# Designing a minibinder against HigA

The target was the addiction module antidote protein HigA, from Pseudomonadota.

Target sequence: MKNLEALHPGMVLKTMFLEPLKLSVYRVAKDIHVPQTRLSQIIAGERAITPDTALRLSKYFGLEEIFWLELQAVYDLAKQKALMKEELDAIQPFQPKNL

Starting binder: EEEEEADEEFETLKQLFRILLRAYRKRGKRFDVKIAIEAVRKLGKTYIEENGDGDENYERVDRLADYFISLIEKVDKRRKKKKKKKQ

Here is the predicted structure of the unmutated complex.
Amino acid sequence: MKNLEALHPGMVLKTMFLEPLKLSVYRVAKDIHVPQTRLSQIIAGERAITPDTALRLSKYFGLEEIFWLELQAVYDLAKQKALMKEELDAIQPFQPKNL
Amino acid sequence: EEEEEADEEFETLKQLFRILLRAYRKRGKRFDVKIAIEAVRKLGKTYIEENGDGDENYERVDRLADYFISLIEKVDKRRKKKKKKKQ
């Protein structure tokens, strides 16, 4: 098991937005019109942030549309690289003909 | 034996801090400087708790967090200077 949970976008949602702004999961889920369990699972690191949820959260908090998806991509890549490091190391970069 | 996974996780933390800094620069009024600083500190602390708190790991995470906090504070100071000039 990799120790990447601190880097999950749900941790950012919890620590940068919900806790400092004193917002409950219930309140945010109600305001952005999603099931409460969706946000609970994201905060627990059990569920990825999809484009649908990302757009709702970005609109709600006044962020760029790409913010949550960029966080998710960084997490996903870090997790995947940890799983396949040797396979990636075996791939040689394309070498152009020019010197 | 391999420390590359710890290096990858540290690089990931750096990427997260860069994304957070960009969001702070482009923020709405509800995302103030105190919230941004606290978030950087909490994420660094949580990272240490999950990835080990050896002296070298603690020190580099602490330095990284301090660096990004200083950048956040610079953005805040420039904003306050511009408000003073407008009077």
């Amino acid at each position: 098991m990799k120790n990447l949970e601190a880097l999950h976008p749900g941790m950012v949602l919890k620590t940068m937005f919900l806790e400092p702004l004193k917002l409950s999961v219930y309140r945010v889920a109600k305001d952005i019109h999603v099931p409460q369990t969706r946000l609970s699972q994201i905060i627990a690191g059990e569920r990825a942030i999809t484009p649908d949820t990302a757009l709702r959260l970005s609109k709600y908090f006044g962020l760029e549309e790409i913010f949550w998806l960029e966080l998710q991509a960084v997490y996903d890549l870090a997790k995947q690289k940890a799983l396949m490091k040797e396979e990636l190391d075996a791939i040689q970069p394309f070498q152009p003909k020019n010197l | 034996e391999e420390e590359e996974e710890a290096d990858e996780e540290f690089e990931t933390l750096k990427q997260l801090f860069r994304i957070l800094l960009r969001a702070y620069r482009k923020r709405g009024k509800r995302f103030d400087v105190k919230i941004a600083i606290e978030a950087v500190r909490k994420l660094g602390k949580t990272y240490i708790e999950e990835n080990g708190d050896g002296d070298e790991n603690y020190e580099r995470v602490d330095r990284l967090a301090d660096y990004f906090i200083s950048l956040i504070e610079k953005v805040d100071k420039r904003r306050k200077k511009k408000k003073k000039k407008k009077q």

All structures and binding outcomes here were predicted by computer, not measured.

## The target's N-terminus and the binder's central contacts

The first candidate changed the binder's E to L at position 9, R to T at position 30 and Y to F at position 47. It was predicted to strengthen binding and became the running best. Binder L9 reached target K2 as well as L4, while binder F47 stayed against target L7. In the binder's loop, where R30 had lacked a steady partner, T30 met target L21 and F61 and hydrogen-bonded to the latter's backbone, plausibly adding an anchor.

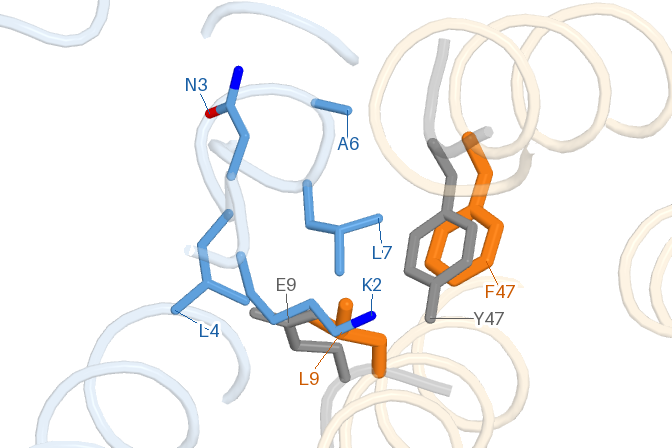
E to L at position 9 and Y to F at position 47, with old side chains gray, new ones orange, and target residues including K2, L4 and L7 blue. Here and below, any dashes link polar atoms that lie close in one sampled model; the text counts only contacts that most of the models share.

Next came L to V at position 9, I to L at position 19 and L to K at position 43, a set predicted to weaken binding greatly. Position 19 kept its target partners F67, E70 and L71, but binder K42 lost its salt bridge to target E19. The new lysine only grazed target M11 and T15, perhaps leaving a charge unpaired near nonpolar surface.

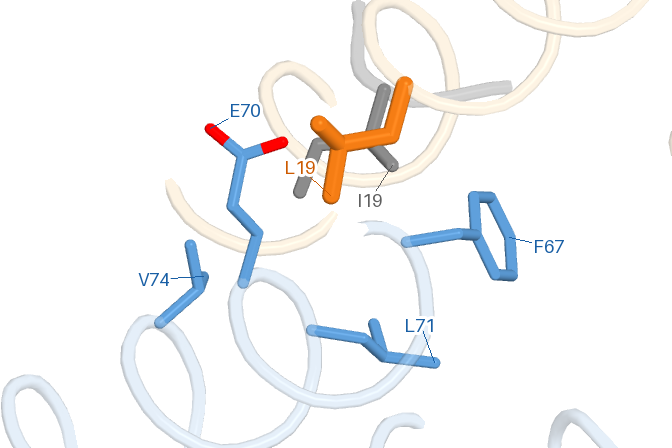
I to L at position 19, beside target F67, E70 and L71.

Replacing G with L at position 28 and E with V at position 50 was predicted to weaken binding. The leucine gained contact with target L63. Valine still lay against target A6, but its side chain could not make glutamate's hydrogen bond to target N3, a possible source of the cost.

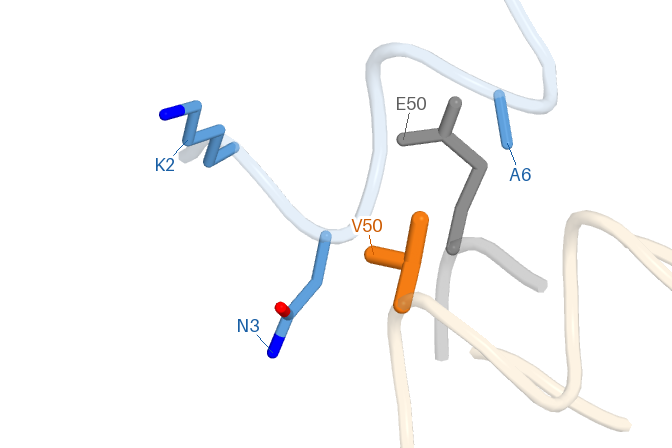
E to V at position 50, near target N3 and A6.

I to M at position 35 with N to F at position 51 was predicted to strengthen binding, and both were carried forward. Isoleucine had only brushed the target, whereas the longer, flexible methionine settled against its F17, P20 and L21. Phenylalanine traded a hydrogen bond to the backbone of target N3 for packing across target K2, N3, L4 and L7. Both probably covered surface that had been underused.

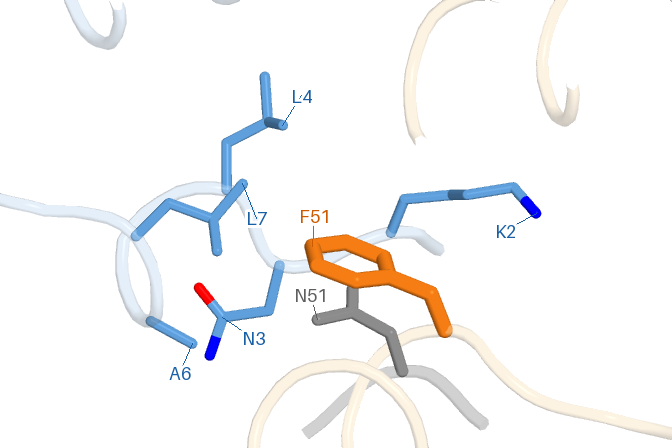
N to F at position 51, with target K2, N3, L4 and L7.

A candidate with G to S at position 28 and E to N at position 50 was predicted to strengthen binding and took over as the running best. Serine hydrogen-bonded to the backbone of target F61 and G62, where glycine had made no lasting contact. Asparagine kept the hydrogen bond to target N3 and added packing against it. Compact polar groups apparently suited this pair of sites better than leucine and valine had.

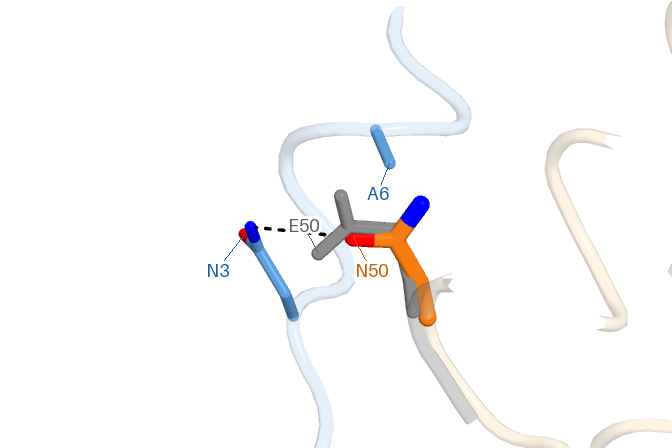
E to N at position 50, beside target N3 and A6.

## The binder's helices, in and around the interface

Together, Y to F at position 24, G to A at position 44 and V to A at position 75 were predicted to weaken binding. None of these sites steadily touched the target before or after, so contacts did not explain the result.

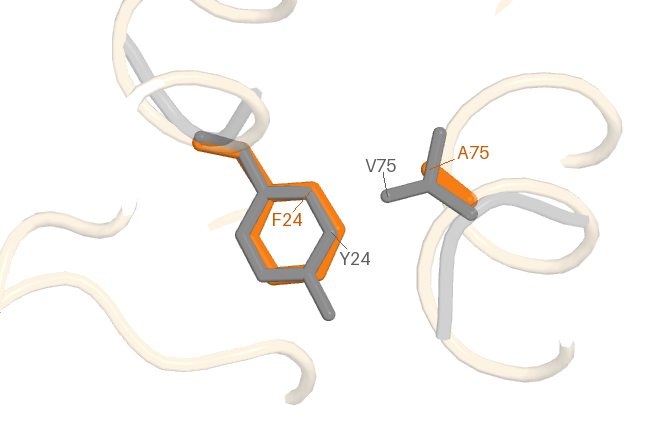
Y to F at position 24 and V to A at position 75, with no target residue close enough to draw.

Changing M to I at position 35 and L to I at position 43 was predicted to weaken binding sharply. Position 35 exchanged target F17 and L21 for P20 alone, and position 43 gave up target M16 for glancing contacts. Isoleucine branches close to the backbone, which may have limited its reach at both sites.

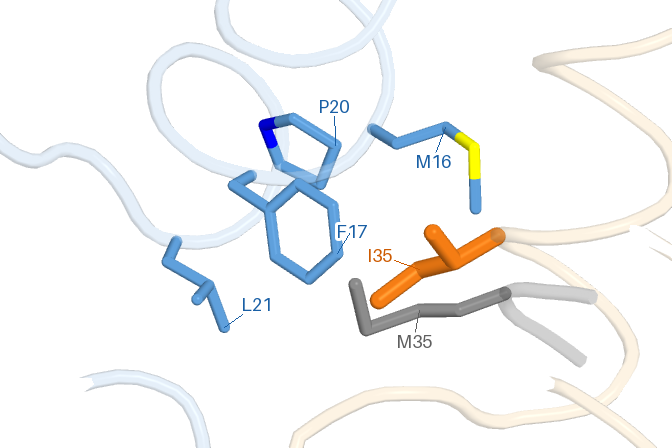
M to I at position 35, near target F17, P20 and L21.

The combination of E to T at position 4, Q to N at position 15 and F to Q at position 51 was predicted to weaken binding. Position 15 still met target V74, but threonine forfeited the salt bridge to target K85. Binder Q51 offered a hydrogen bond to target N3, seemingly a poor exchange for the ring's broad packing.

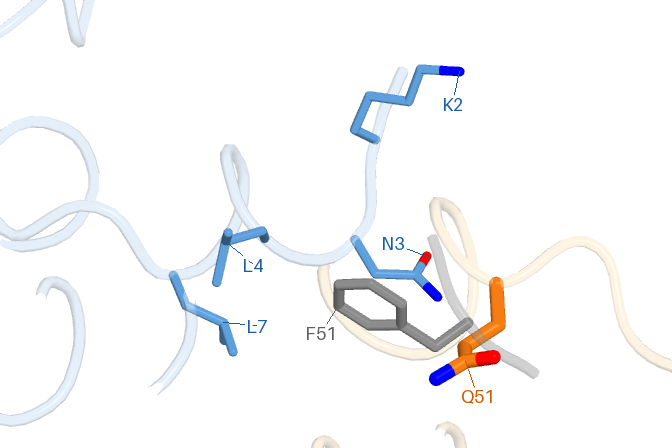
F to Q at position 51, with target K2, N3, L4 and L7.

D to T at position 32 and E to K at position 73 were jointly predicted to weaken binding. Neither the old nor the new residues had a stable target partner, leaving the cause unclear.

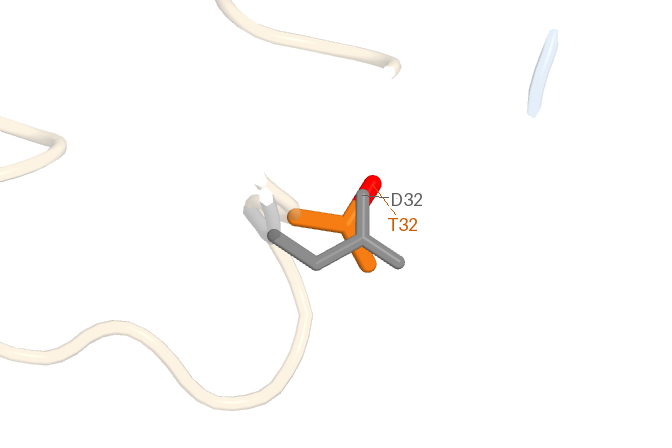
D to T at position 32, with no target residue near enough to show.

Another candidate carried E to Q at position 8, Q to E at position 15 and L to A at position 43, and was predicted to weaken binding. The first two sites kept their contacts. Alanine scarcely reached target M16, and binder L16 lost target L7 and V74, suggesting a looser hydrophobic center.

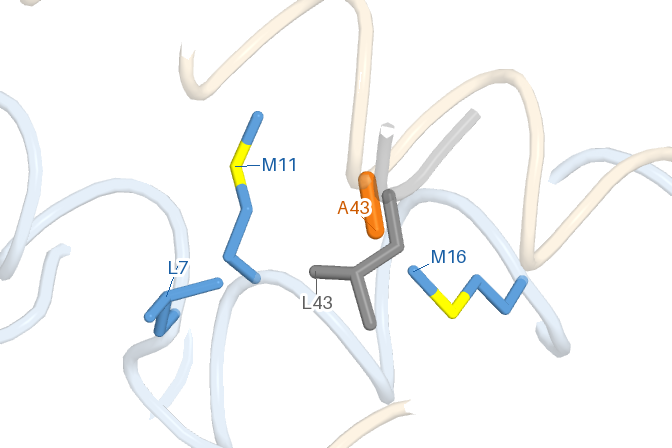
L to A at position 43, near target L7, M11 and M16.

## Around target M16, F17 and E64

T to M at position 12, L to W at position 20 and R to Y at position 22 were predicted to weaken binding substantially. Methionine gained packing on target L4, L7, V74 and Y75, but tryptophan lost leucine's contact with target F67, and tyrosine removed the salt bridges to target E64 and E70. The binder also shifted on the target, possibly to accommodate the added bulk.

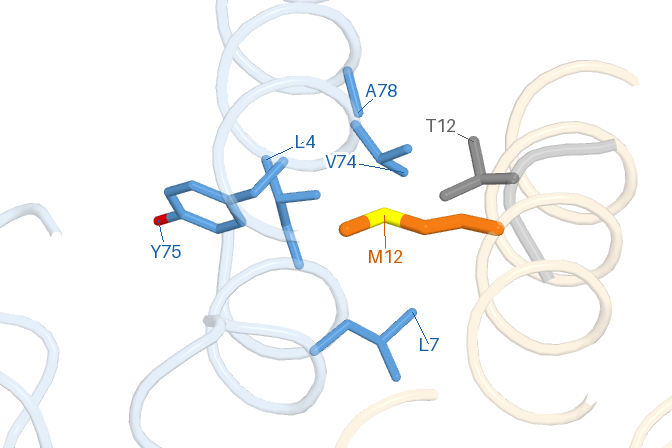
T to M at position 12, among target L4, L7, V74 and Y75.

Pairing F to A at position 31 with A to S at position 39 was predicted to weaken binding greatly. Removing the ring ended its contact with target F17, and nearby binder S28 and T30 each lost an interaction, so the ring may have supported the loop. Serine stayed against target M16, though it brought a hydroxyl to a nonpolar neighbor.

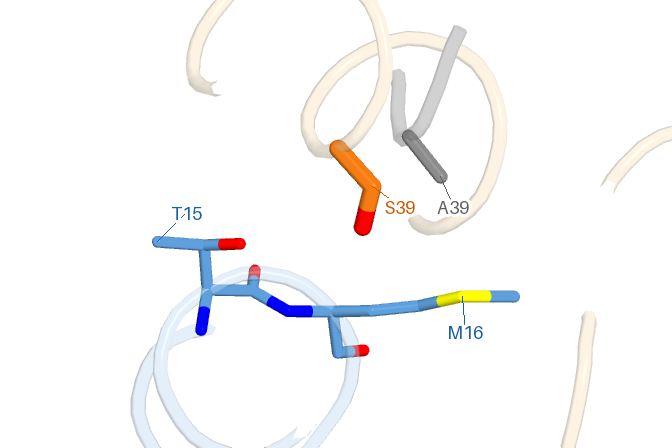
A to S at position 39, beside target T15 and M16.

With R to K at position 22, F to M at position 31 and L to Y at position 43, the next candidate was predicted to weaken binding markedly. Lysine paired only with target E70, whereas arginine's broader charged group had also reached E64. Methionine retained target F17, but tyrosine left target M16 for L7, M11 and V12, perhaps being too large for leucine's place.

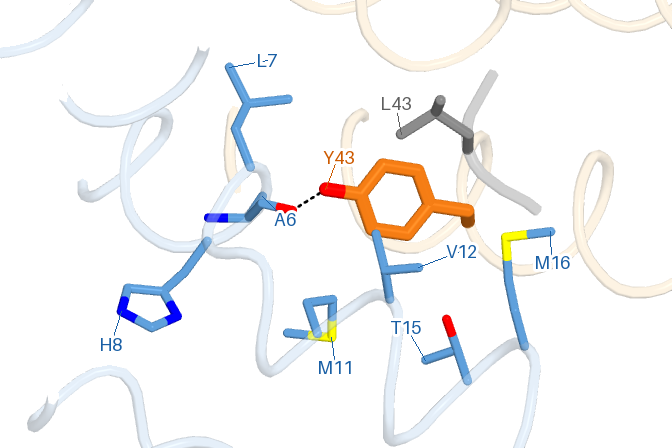
L to Y at position 43, with target L7, M11, V12 and M16.

E to D at position 8 plus K to H at position 26 was predicted to leave binding about the same, so the running best stood. Position 8 remained marginal to target K81. Histidine replaced a salt bridge to target E64 with a hydrogen bond and added packing on target L63, apparently an even trade.

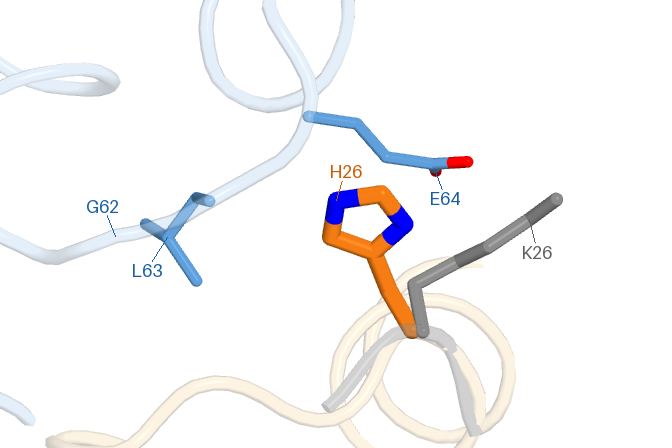
K to H at position 26, near target L63 and E64.

The replacements R to H at position 22 and K to N at position 42 were predicted to weaken binding greatly. Histidine, shorter than arginine and mostly neutral, hydrogen-bonded to target E64 but lost the salt bridges to E64 and E70. Asparagine lost lysine's packing and backbone hydrogen bond at target T15, probably for lack of length.

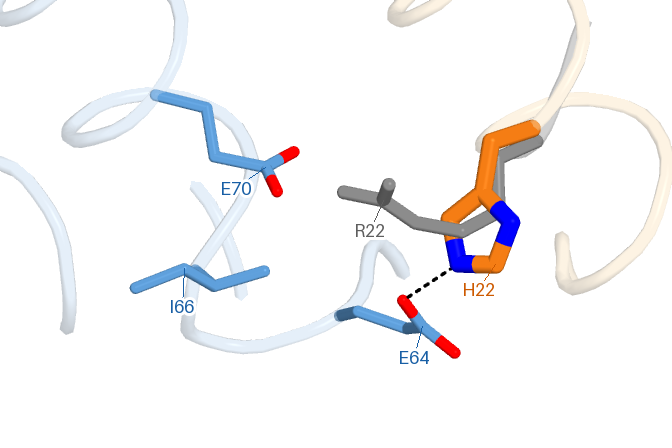
R to H at position 22, with target E64, I66 and E70.

## The edges of the interface

Changing L to I at position 9 and F to H at position 51 was predicted to weaken binding sharply. Both new residues engaged target N3, but position 51 no longer covered target K2, L4 and L7. A smaller, polar ring seemed unable to stand in for phenylalanine.

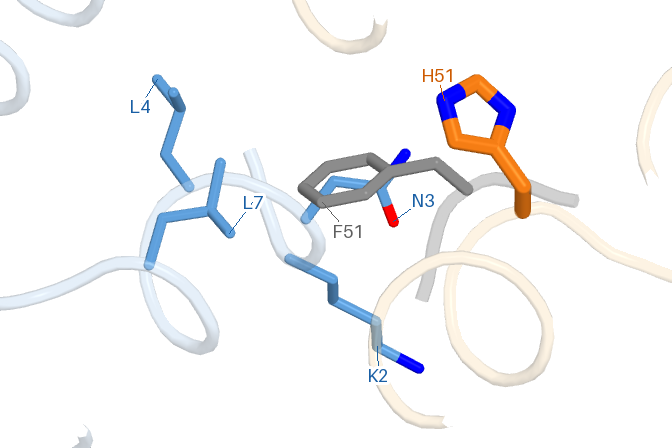
F to H at position 51, beside target K2, N3, L4 and L7.

E to R at position 4, alongside F to L at position 31, was predicted to weaken binding by a wide margin. Arginine found a salt bridge to target D89 but placed positive charge beside target K85, glutamate's former partner. Leucine met target M16 instead of F17, and binder M35 also lost that ring, suggesting that the two binder positions worked together.

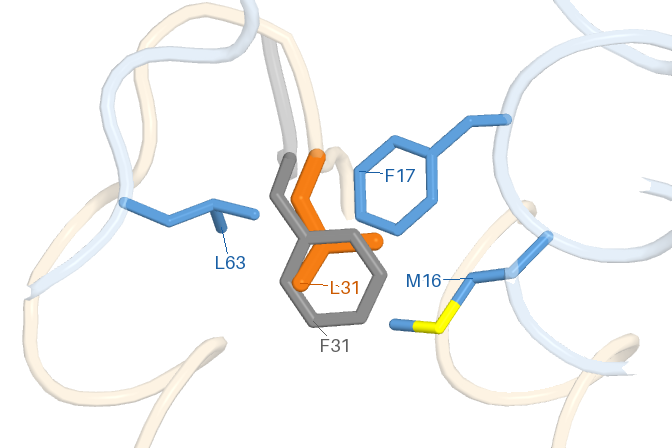
F to L at position 31, near target M16, F17 and L63.

## The interface as a whole

The fifth candidate was the best overall, and relative to the start its replacements were predicted to strengthen binding greatly. It carried binder L9, S28, T30, M35, F47, N50 and F51.

Final binder: EEEEEADELFETLKQLFRILLRAYRKRSKTFDVKMAIEAVRKLGKTFIENFGDGDENYERVDRLADYFISLIEKVDKRRKKKKKKKQ

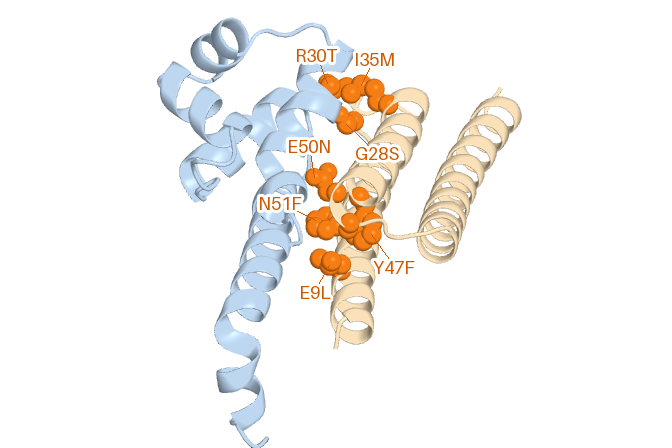
The final complex, with the target pale blue, the binder pale orange, and side chains that differ from the start as orange spheres.

Because replacements always came in groups, preferences at single positions remained inferences. The predictions favored a hydrophobic center, with binder L16, I19, L20 and A23 covering target L7, M16, F67, L71 and V74. Beside it they favored an aromatic F31 and a flexible M35 on target F17, and leucine at position 43 on target M16. At the target's N-terminus, they preferred a large nonpolar ring at binder position 51.

Around that packing, the favored design used small hydroxyl-bearing residues at positions 28 and 30 near target F61, an amide at 50 for target N3, and a long lysine at 42 for target T15. Its charges complemented the target's, with binder E4 facing target K85 and binder R22 spanning target E64 and E70, while position 26 appeared to accept lysine or histidine.

The predictions argued against replacing binder R22, F31, L43 or F51, since every candidate that did so fared worse. They also gave reason for caution about adding bulk at the center, or assuming that a residue without target contacts was free to change.